# Reading the interface of a minibinder against Armadillo repeat-containing protein 7

Our starting design is a 79-residue minibinder that lays its third and fourth helices across the helices and loops of human Armadillo repeat-containing protein 7. The structures and binding outcomes here are all computed, with no measurements behind them.

The target: MAQKPKVDPHVGRLGYLQALVTEFQETQSQDAKEQVLANLANFAYDPSNYEYLRQLQVLDLFLDSLSEENETLVEFAIGGLCNLCPDRANKEHILHAGGVPLIINCLSSPNEETVLSAITTLMHLSPPGRSFLPELTATPVVQCMLRFSLSASARLRNLAQIFLEDFCSPRQVAEARSRQAHSALGIPLPRSVAPRQR

The starting design: MVSKEELLKRIEKIESELAKELHEKLIEMVKEIEDVDEIVKMLANQLKYVINNADDYYSDEEKRALIRLIVQMILYLNR

Modelled complex:
């Protein structure tokens, strides 16, 4: 009696990844969703998986997960996108799928890892040669980076400074600074130097 | 469709003595790796290392110089 055929390693990987996607979509357990999404994000480190992940629409699964109330799912989803977006085909898919606004929304997360992955992803999604996408330099995004550039976290400060210096125009930064100063609820801007400083 | 020669030319324009050892090591790694996807994977791993784990070995100025370099290398390969 013939043995069942052994699964080809490449066919087996596609089947394994499909099983992870199916489990994520069908399970009611938040813990299982978290474990599966983390596994999928880990497979995104290896470029040999990118074609499989595209066939299974894992990019779209990550993008959809950015809107979850479960912050752990959001973190793993933006982490997966961050791992995938350095690849040209994945970058183009994220841009065409409307991913930029979803990733920008992650900048409001209280989870530092989510914010770090979001900033890094936005930098990877930028056009080469320091050309700018208007969405990436909208005033709310620049204001987030200005706030992060004053963070106690060195990681946030360093990424935000690079974003402001390399991906924003000086005019955009100046505009965002001006709007932040005026949000102080009518407190006037300083008019004169301090009377003394000794 | 980004050539390695154009990538290396851009890297050389970043004339900084900050973190020179890692800068030179990145250039050597790019020269020795033939598969562009493996170069991107290596650069993405180095980027995460500099962001997260090079905290006390490099100053913030050195970290920013390295992050800027690595992101630009990935953007050129990502064309």
């Amino acid at each position: 009696m013939a043995q069942k055929p052994k699964v080809d390693p490449h066919v087996g990987r596609l089947g394994y990844l499909q099983a992870l996607v199916t489990e994520f979509q069908e399970t009611q357990s938040q813990d299982a969703k978290e474990q599966v999404l983390a596994n999928l994000a880990n497979f995104a480190y290896d470029p040999s998986n990118y074609e499989y992940l595209r066939q299974l629409q894992v990019l779209d699964l990550f993008l959809d997960s950015l809107s979850e109330e479960n912050e752990t799912l959001v973190e793993f989803a933006i982490g997966g996108l961050c791992n995938l977006c350095p690849d040209r085909a994945n970058k183009e898919h994220i841009l065409h799928a409307g991913g930029v606004p979803l990733i920008i929304n992650c900048l409001s997360s209280p989870n530092e890892e989510t914010v770090l992955s979001a900033i890094t992803t936005l930098m990877h999604l930028s056009p080469p040669g320091r050309s700018f996408l208007p969405e990436l330099t909208a005033t709310p995004v620049v204001q987030c980076m200005l706030r992060f550039s004053l963070s106690a976290s060195a990681r946030l400060r360093n990424l935000a400074q690079i974003f402001l210096e390399d991906f924003c125009s000086p005019r955009q930064v100046a505009e965002a600074r001006s709007r932040q100063a005026h949000s102080a609820l009518g407190i006037p801007l300083p008019r004169s130097v301090a009377p003394r400083q000794r | 469709m980004v050539s390695k020669e154009e990538l290396l030319k851009r890297i050389e324009k970043i004339e900084s003595e900050l973190a020179k050892e890692l800068h030179e090591k990145l250039i050597e790694m790019v020269k020795e790796i033939e598969d562009v996807d493996e170069i991107v994977k290596m650069l993405a791993n180095q980027l995460k290392y500099v962001i997260n784990n090079a905290d006390d070995y490099y100053s913030d100025e050195e970290k920013r110089a390295l992050i800027r370099l690595i992101v630009q290398m990935i953007l050129y390969l990502n064309r």

Binder helix 3 runs from the target's Pro47 and Pro86 toward its Arg155. Helix 4 rests nonpolar side chains on the target's Leu159, Ile162, Met123 and His124, and forms salt bridges with its Arg157, Glu165 and Asp166. Each variant is made from the best design so far. Swaps are always in the binder, and their contact partners always in the target.

## Helix 3 and the start of helix 4

We begin on helix 3. What Asp37 to Asn produces is slightly tighter predicted binding. The aspartate sits near the target's Asp87, whereas the neutral asparagine only grazes it, so the swap probably relieves repulsion between two negative charges. We keep it.

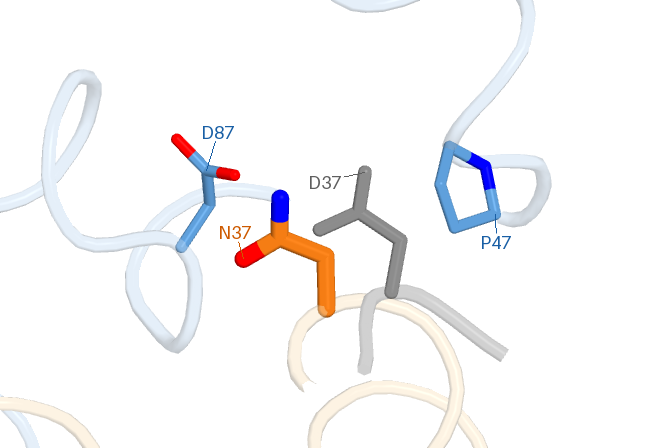
Asp37 to Asn near Pro47 and Asp87, with the old side chain gray, the new one orange and target residues blue. The close-ups each come from a single predicted structure, whose polar contacts are dashed; the text goes by what most predictions agree on, which may be fewer bonds.

Given Arg64 to Phe, on helix 4, the variant is expected to fall far short of the best design so far. Arginine hydrogen-bonds to the target's Asn158 and lies against Gln161 and Ile162. With phenylalanine, the binder cannot be placed reliably, perhaps because a rigid ring with no polar group suits this partly polar patch poorly.

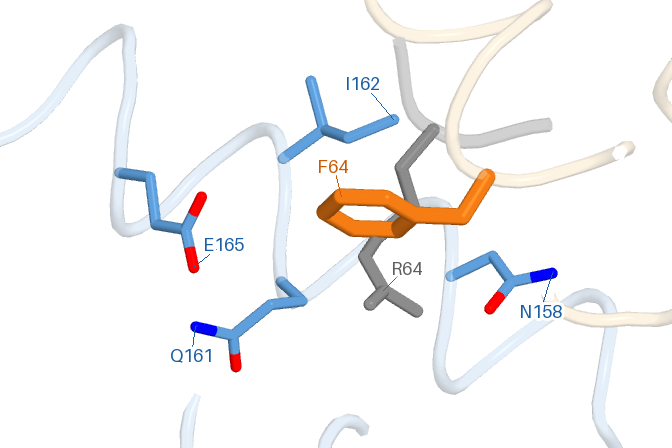
Arg64 to Phe beside target Asn158, Gln161, Ile162 and Glu165.

Per the model, binding after Val40 to Phe, Asp60 to Ile and Tyr76 to Ala moves sharply downward. Val40 normally touches the target's Pro86, Asp60 pairs with Arg157, and Tyr76 has no steady partner. No dependable complex emerges, so we cannot separate the effects of added bulk, lost charge and the missing tyrosine ring.

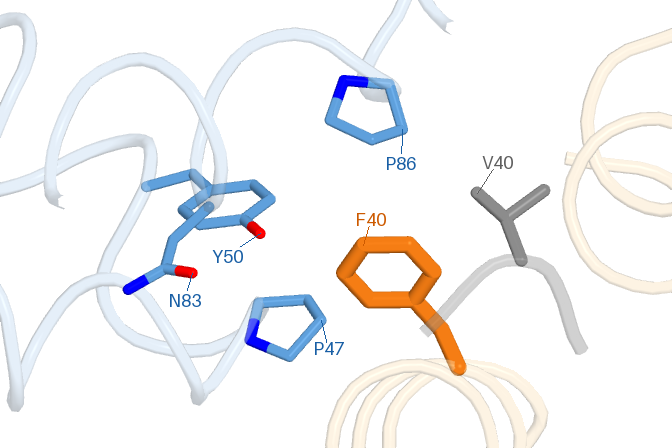
Val40 to Phe among target Pro47, Tyr50, Asn83 and Pro86.

For Asp60 to Ser, Arg68 to Lys and Asn78 to Tyr, the prediction is weakened binding. Lysine preserves the salt bridges to the target's Glu165 and Asp166. Serine, however, loses the bridge to Arg157, and tyrosine trades hydrogen bonds with Pro86 and Arg88 for packing. Those polar losses may matter, though helix 3 contacts also shift.

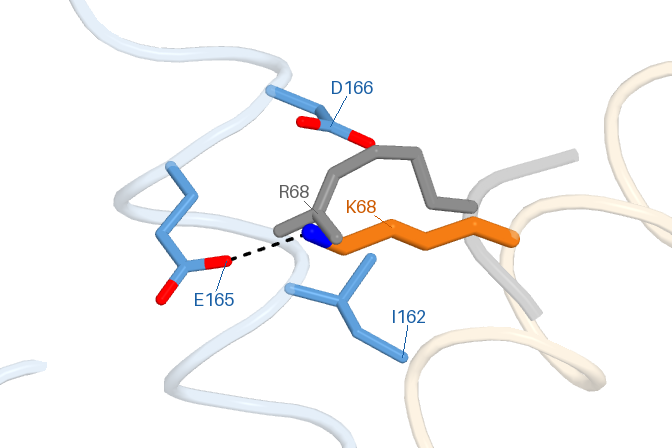
Arg68 to Lys beside target Ile162, Glu165 and Asp166.

## The target's loops and the Asn158 patch

What Asn45 to Thr, Arg64 to Gln and Leu75 to His produce is tighter modelled binding. Leucine offers only packing, while histidine hydrogen-bonds to the target's backbone at Met123 and Ser126 and still lies against His124 and Pro128. Gln64 bonds to both Asn158 and Gln161, and Thr45 has no lasting contact. The new hydrogen bonds plausibly help, though no swap is isolated. All three go forward.

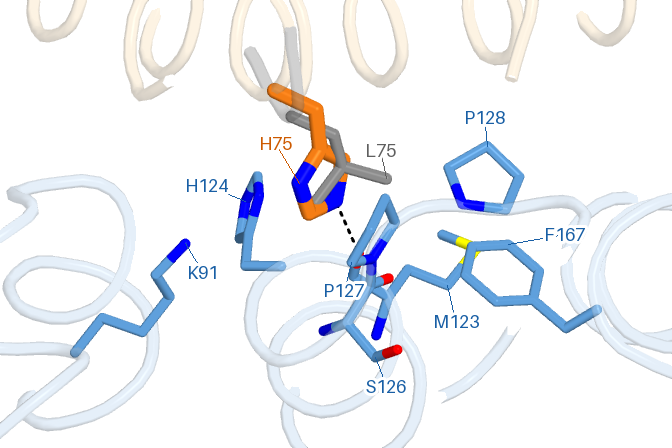
Leu75 to His near target Met123, His124, Ser126, Pro127 and Pro128.

Given Ala44 to Met and Arg79 to Ala, we expect binding roughly equal to that of the best design so far. Methionine adds the target's Asn83 to the existing Pro86 contact, and Ala79 makes backbone hydrogen bonds with Asp87 and Arg88. Binder Asn78 loses its bond to Pro86, possibly offsetting these gains. Neither swap is kept.

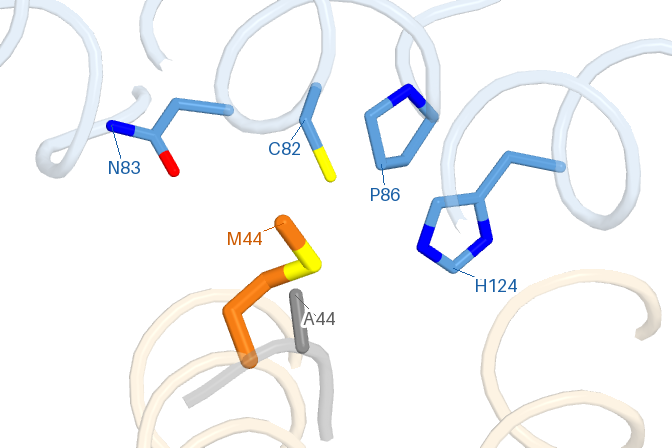
Ala44 to Met among target Cys82, Asn83, Pro86 and His124.

Computed binding after Lys63 to Thr moves neither up nor down to speak of. Threonine settles against the target's Asn158, which lysine only brushes, while binder Asp60 loses its hydrogen bond to that same residue. It looks like an even trade, and we stay with lysine.

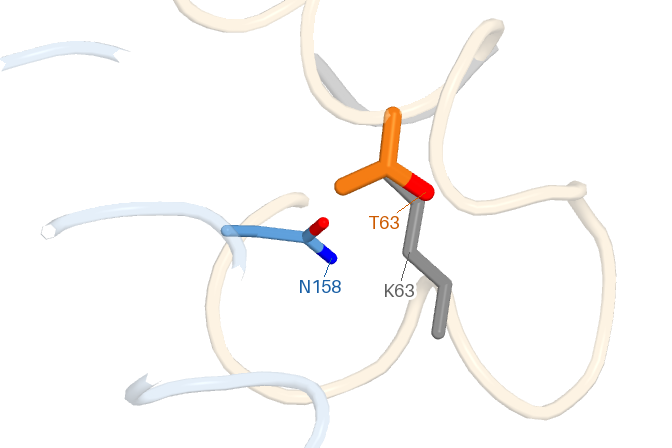
Lys63 to Thr beside target Asn158.

With Lys48 to Glu, Ile51 to Leu and His75 to Leu, the prediction is greatly weakened binding. Lys48 had bonded to the target's Asn83, Ile51 had touched Leu159, and His75 had held the backbone at Met123 and Ser126. Charge reversal and lost hydrogen bonding are reasonable suspects, but the new placement is too uncertain to tell.

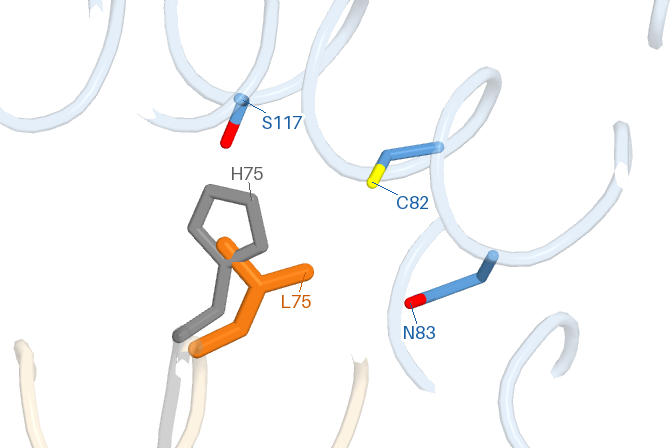
His75 to Leu, with the old binder laid onto the new pose and target Cys82, Asn83 and Ser117 drawn.

What Lys63 to Asn, Gln64 to Arg and His75 to Leu produce is weaker predicted binding. Asn63 gains a hydrogen bond to the target's Asn158, but Arg64 lacks glutamine's bond to Gln161, and Leu75 rests on His124 and Phe167 without bonding to the backbone. This supports the value of Gln64 and His75 as a pair, without saying which matters more.

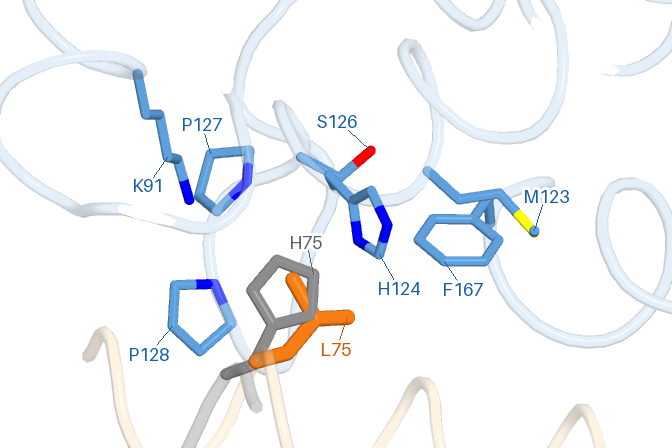
His75 to Leu near target Met123, His124, Ser126 and Phe167.

## Along the two binding helices

Given Lys41 to Leu and Asp60 to Thr, the variant is expected to about match the best design so far, and is set aside. Leucine touches the target's Pro47 and Tyr50, where lysine touches Tyr45 and Pro47. Threonine gives up the Arg157 salt bridge, so that bridge seems either dispensable or compensated here.

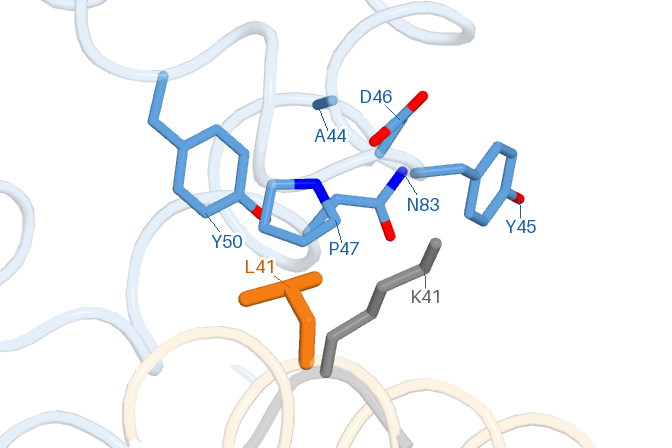
Lys41 to Leu near target Tyr45, Asp46, Pro47 and Tyr50.

Per the model, binding after Lys48 to Glu, Ile51 to Tyr and Gln64 to Arg drops steeply. The swaps alter side chains facing the target's Asn83, Leu159 and Gln161, and leave no trustworthy arrangement to inspect. Glu48 has now appeared in two large predicted losses, but always with a change at position 51, so the blame is unresolved.

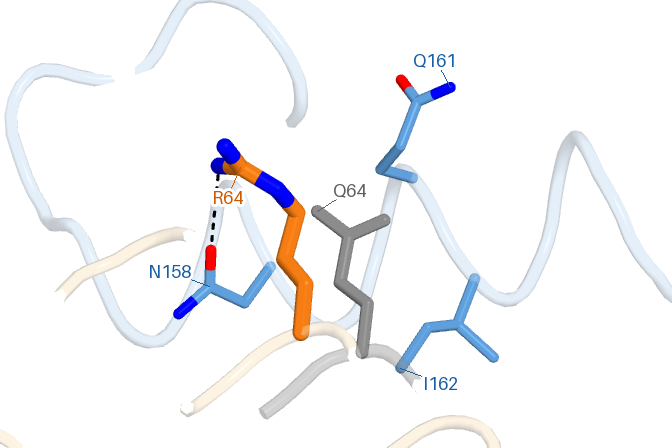
Gln64 to Arg beside target Asn158, Gln161 and Ile162.

For Asp60 to Asn and Ile67 to Trp, the computed verdict is far weaker binding, again without a reliable placement. Asp60 had paired with the target's Arg157, and Ile67 had fitted against Leu159 and Ile162. Since the Thr60 variant tolerates losing the charge, crowding by tryptophan is the likelier cause.

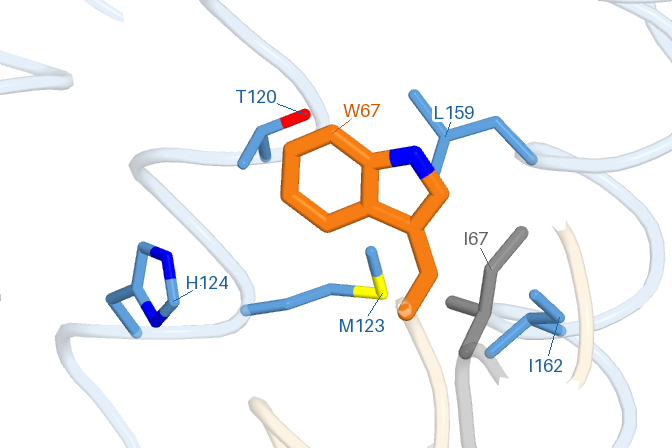
Ile67 to Trp among target Thr120, Met123, His124, Leu159 and Ile162.

What Lys63 to Thr and Tyr76 to Glu produce is much tighter predicted binding. Thr63 again lies against the target's Asn158, and binder Ile74 gains contact with His124. Threonine alone made little difference, which points to Glu76, by itself or in combination. Yet neither tyrosine nor glutamate there touches the target steadily, so the contacts do not explain a gain this large. We carry both swaps forward.

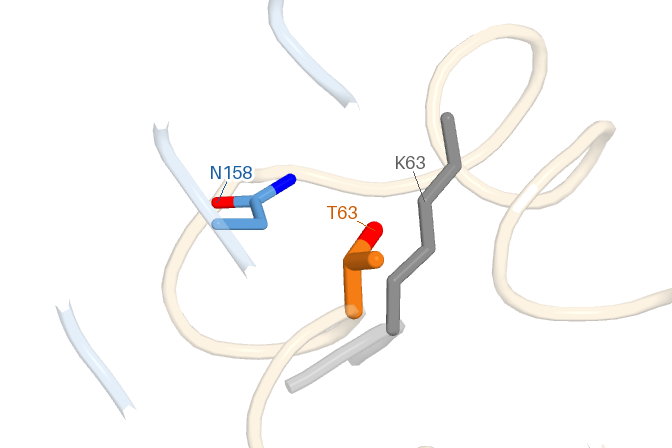
Lys63 to Thr, with target Asn158 drawn.

Given Asp55 to Pro and Arg79 to Ala, binding is expected to stay about level with the best design so far. Proline touches the target's Ala154 just as aspartate does. Ala79 gains a backbone hydrogen bond to Arg88, while binder Ile74 loses its His124 contact. We leave this variant behind.

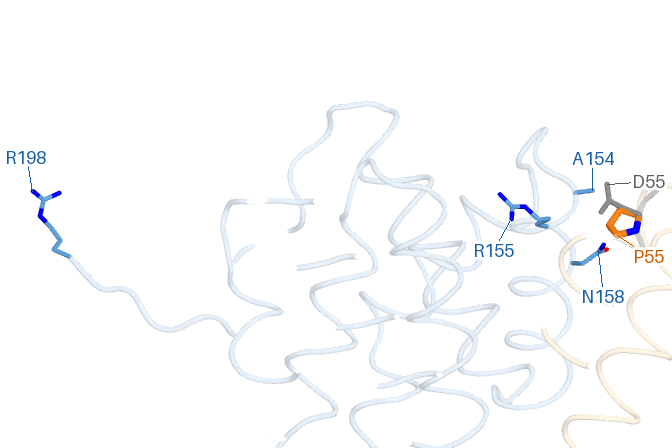
Asp55 to Pro near target Ala154, Arg155, Asn158 and Arg198.

## From the Tyr50 edge across to helix 4

Modelled binding after Val40 to Gln, Ala44 to Met and Asp55 to Pro edges upward. Where valine touches the target's Pro86, glutamine reaches Pro47 and hydrogen-bonds to Tyr50. Met44 covers Asn83 and Pro86, and Pro55 stays on Ala154. The two longer side chains may complement each other, but the slight gain belongs to the trio, and we keep all three.

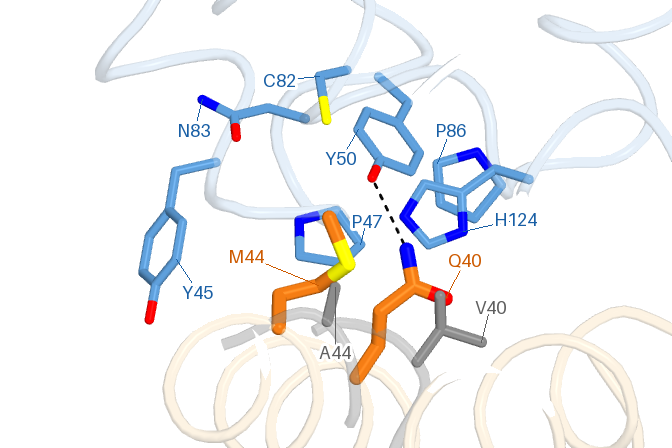
Val40 to Gln and Ala44 to Met near target Pro47, Tyr50, Asn83 and Pro86.

With Asp60 to Trp, Gln64 to Tyr and Asn78 to Trp, the prediction is weakened binding. The rings find new partners, including a hydrogen bond from Tyr64 to the target's Asp166. But the Arg157 bridge and glutamine's bonds to Asn158 and Gln161 disappear, and binder Met44 and Ile67 lose established contacts. The extra bulk appears to unsettle the fit.

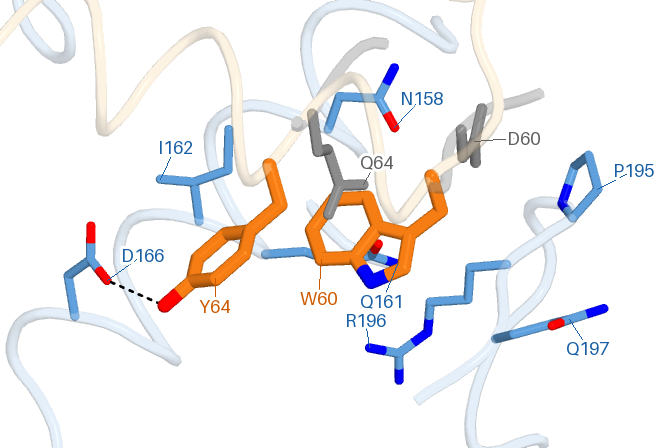
Gln64 to Tyr and Asp60 to Trp near target Asn158, Gln161, Ile162, Asp166 and Arg196.

What His75 to Arg produces is essentially unaltered predicted binding. Arginine bonds to the target's backbone at Met123, as histidine does, and also at Ser126, while its packing shifts to Pro128. This suggests that donating a hydrogen bond matters more here than having a ring. Histidine stays.

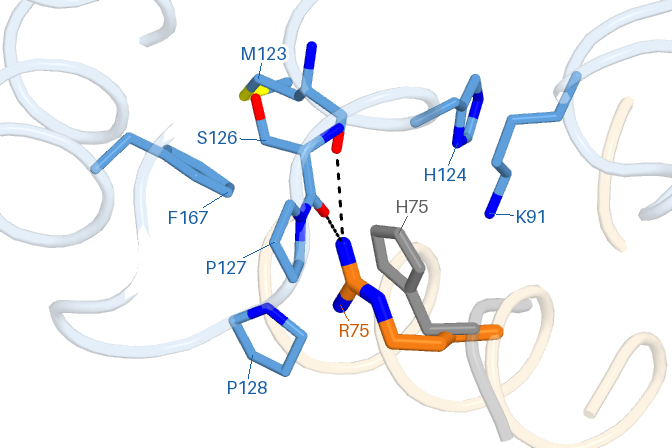
His75 to Arg near target Met123, His124, Ser126 and Pro128.

## The interface as a whole

The best design overall carries Asn37, Gln40, Met44, Thr45, Pro55, Thr63, Gln64, His75 and Glu76. It is predicted to bind far better than the start, with a confidently modelled interface.

Its sequence: MVSKEELLKRIEKIESELAKELHEKLIEMVKEIEDVNEIQKMLMTQLKYVINNAPDYYSDEETQALIRLIVQMIHELNR

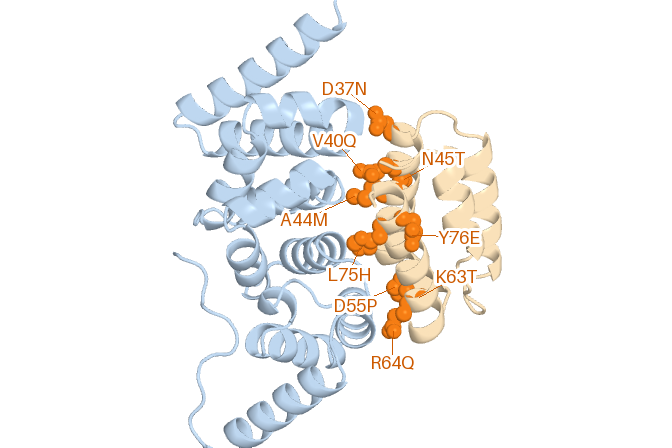
The final complex, with the target pale blue, the binder pale orange and side chains that differ from the start as orange spheres.

So what does this target want? On binder helix 4, the predictions favor a compact nonpolar Ile67 against the target's Leu159 and Ile162, with polar groups on either side: glutamine at 64 for Asn158 and Gln161, a positive charge at 68 for Glu165 and Asp166, and a hydrogen-bond donor at 75 for the Met123 backbone. They also favor Glu76 together with Thr63, for reasons that remain unclear.

On helix 3, they lean toward a neutral residue at 37, near the target's Asp87, and longer side chains at 40 and 44 that reach its Tyr50 and Pro86. They disfavor phenylalanine at binder position 64 and, on the less direct evidence of combined swaps, large aromatics at 40, 60, 67 or 78, or glutamate at 48 along with a replacement for Ile51.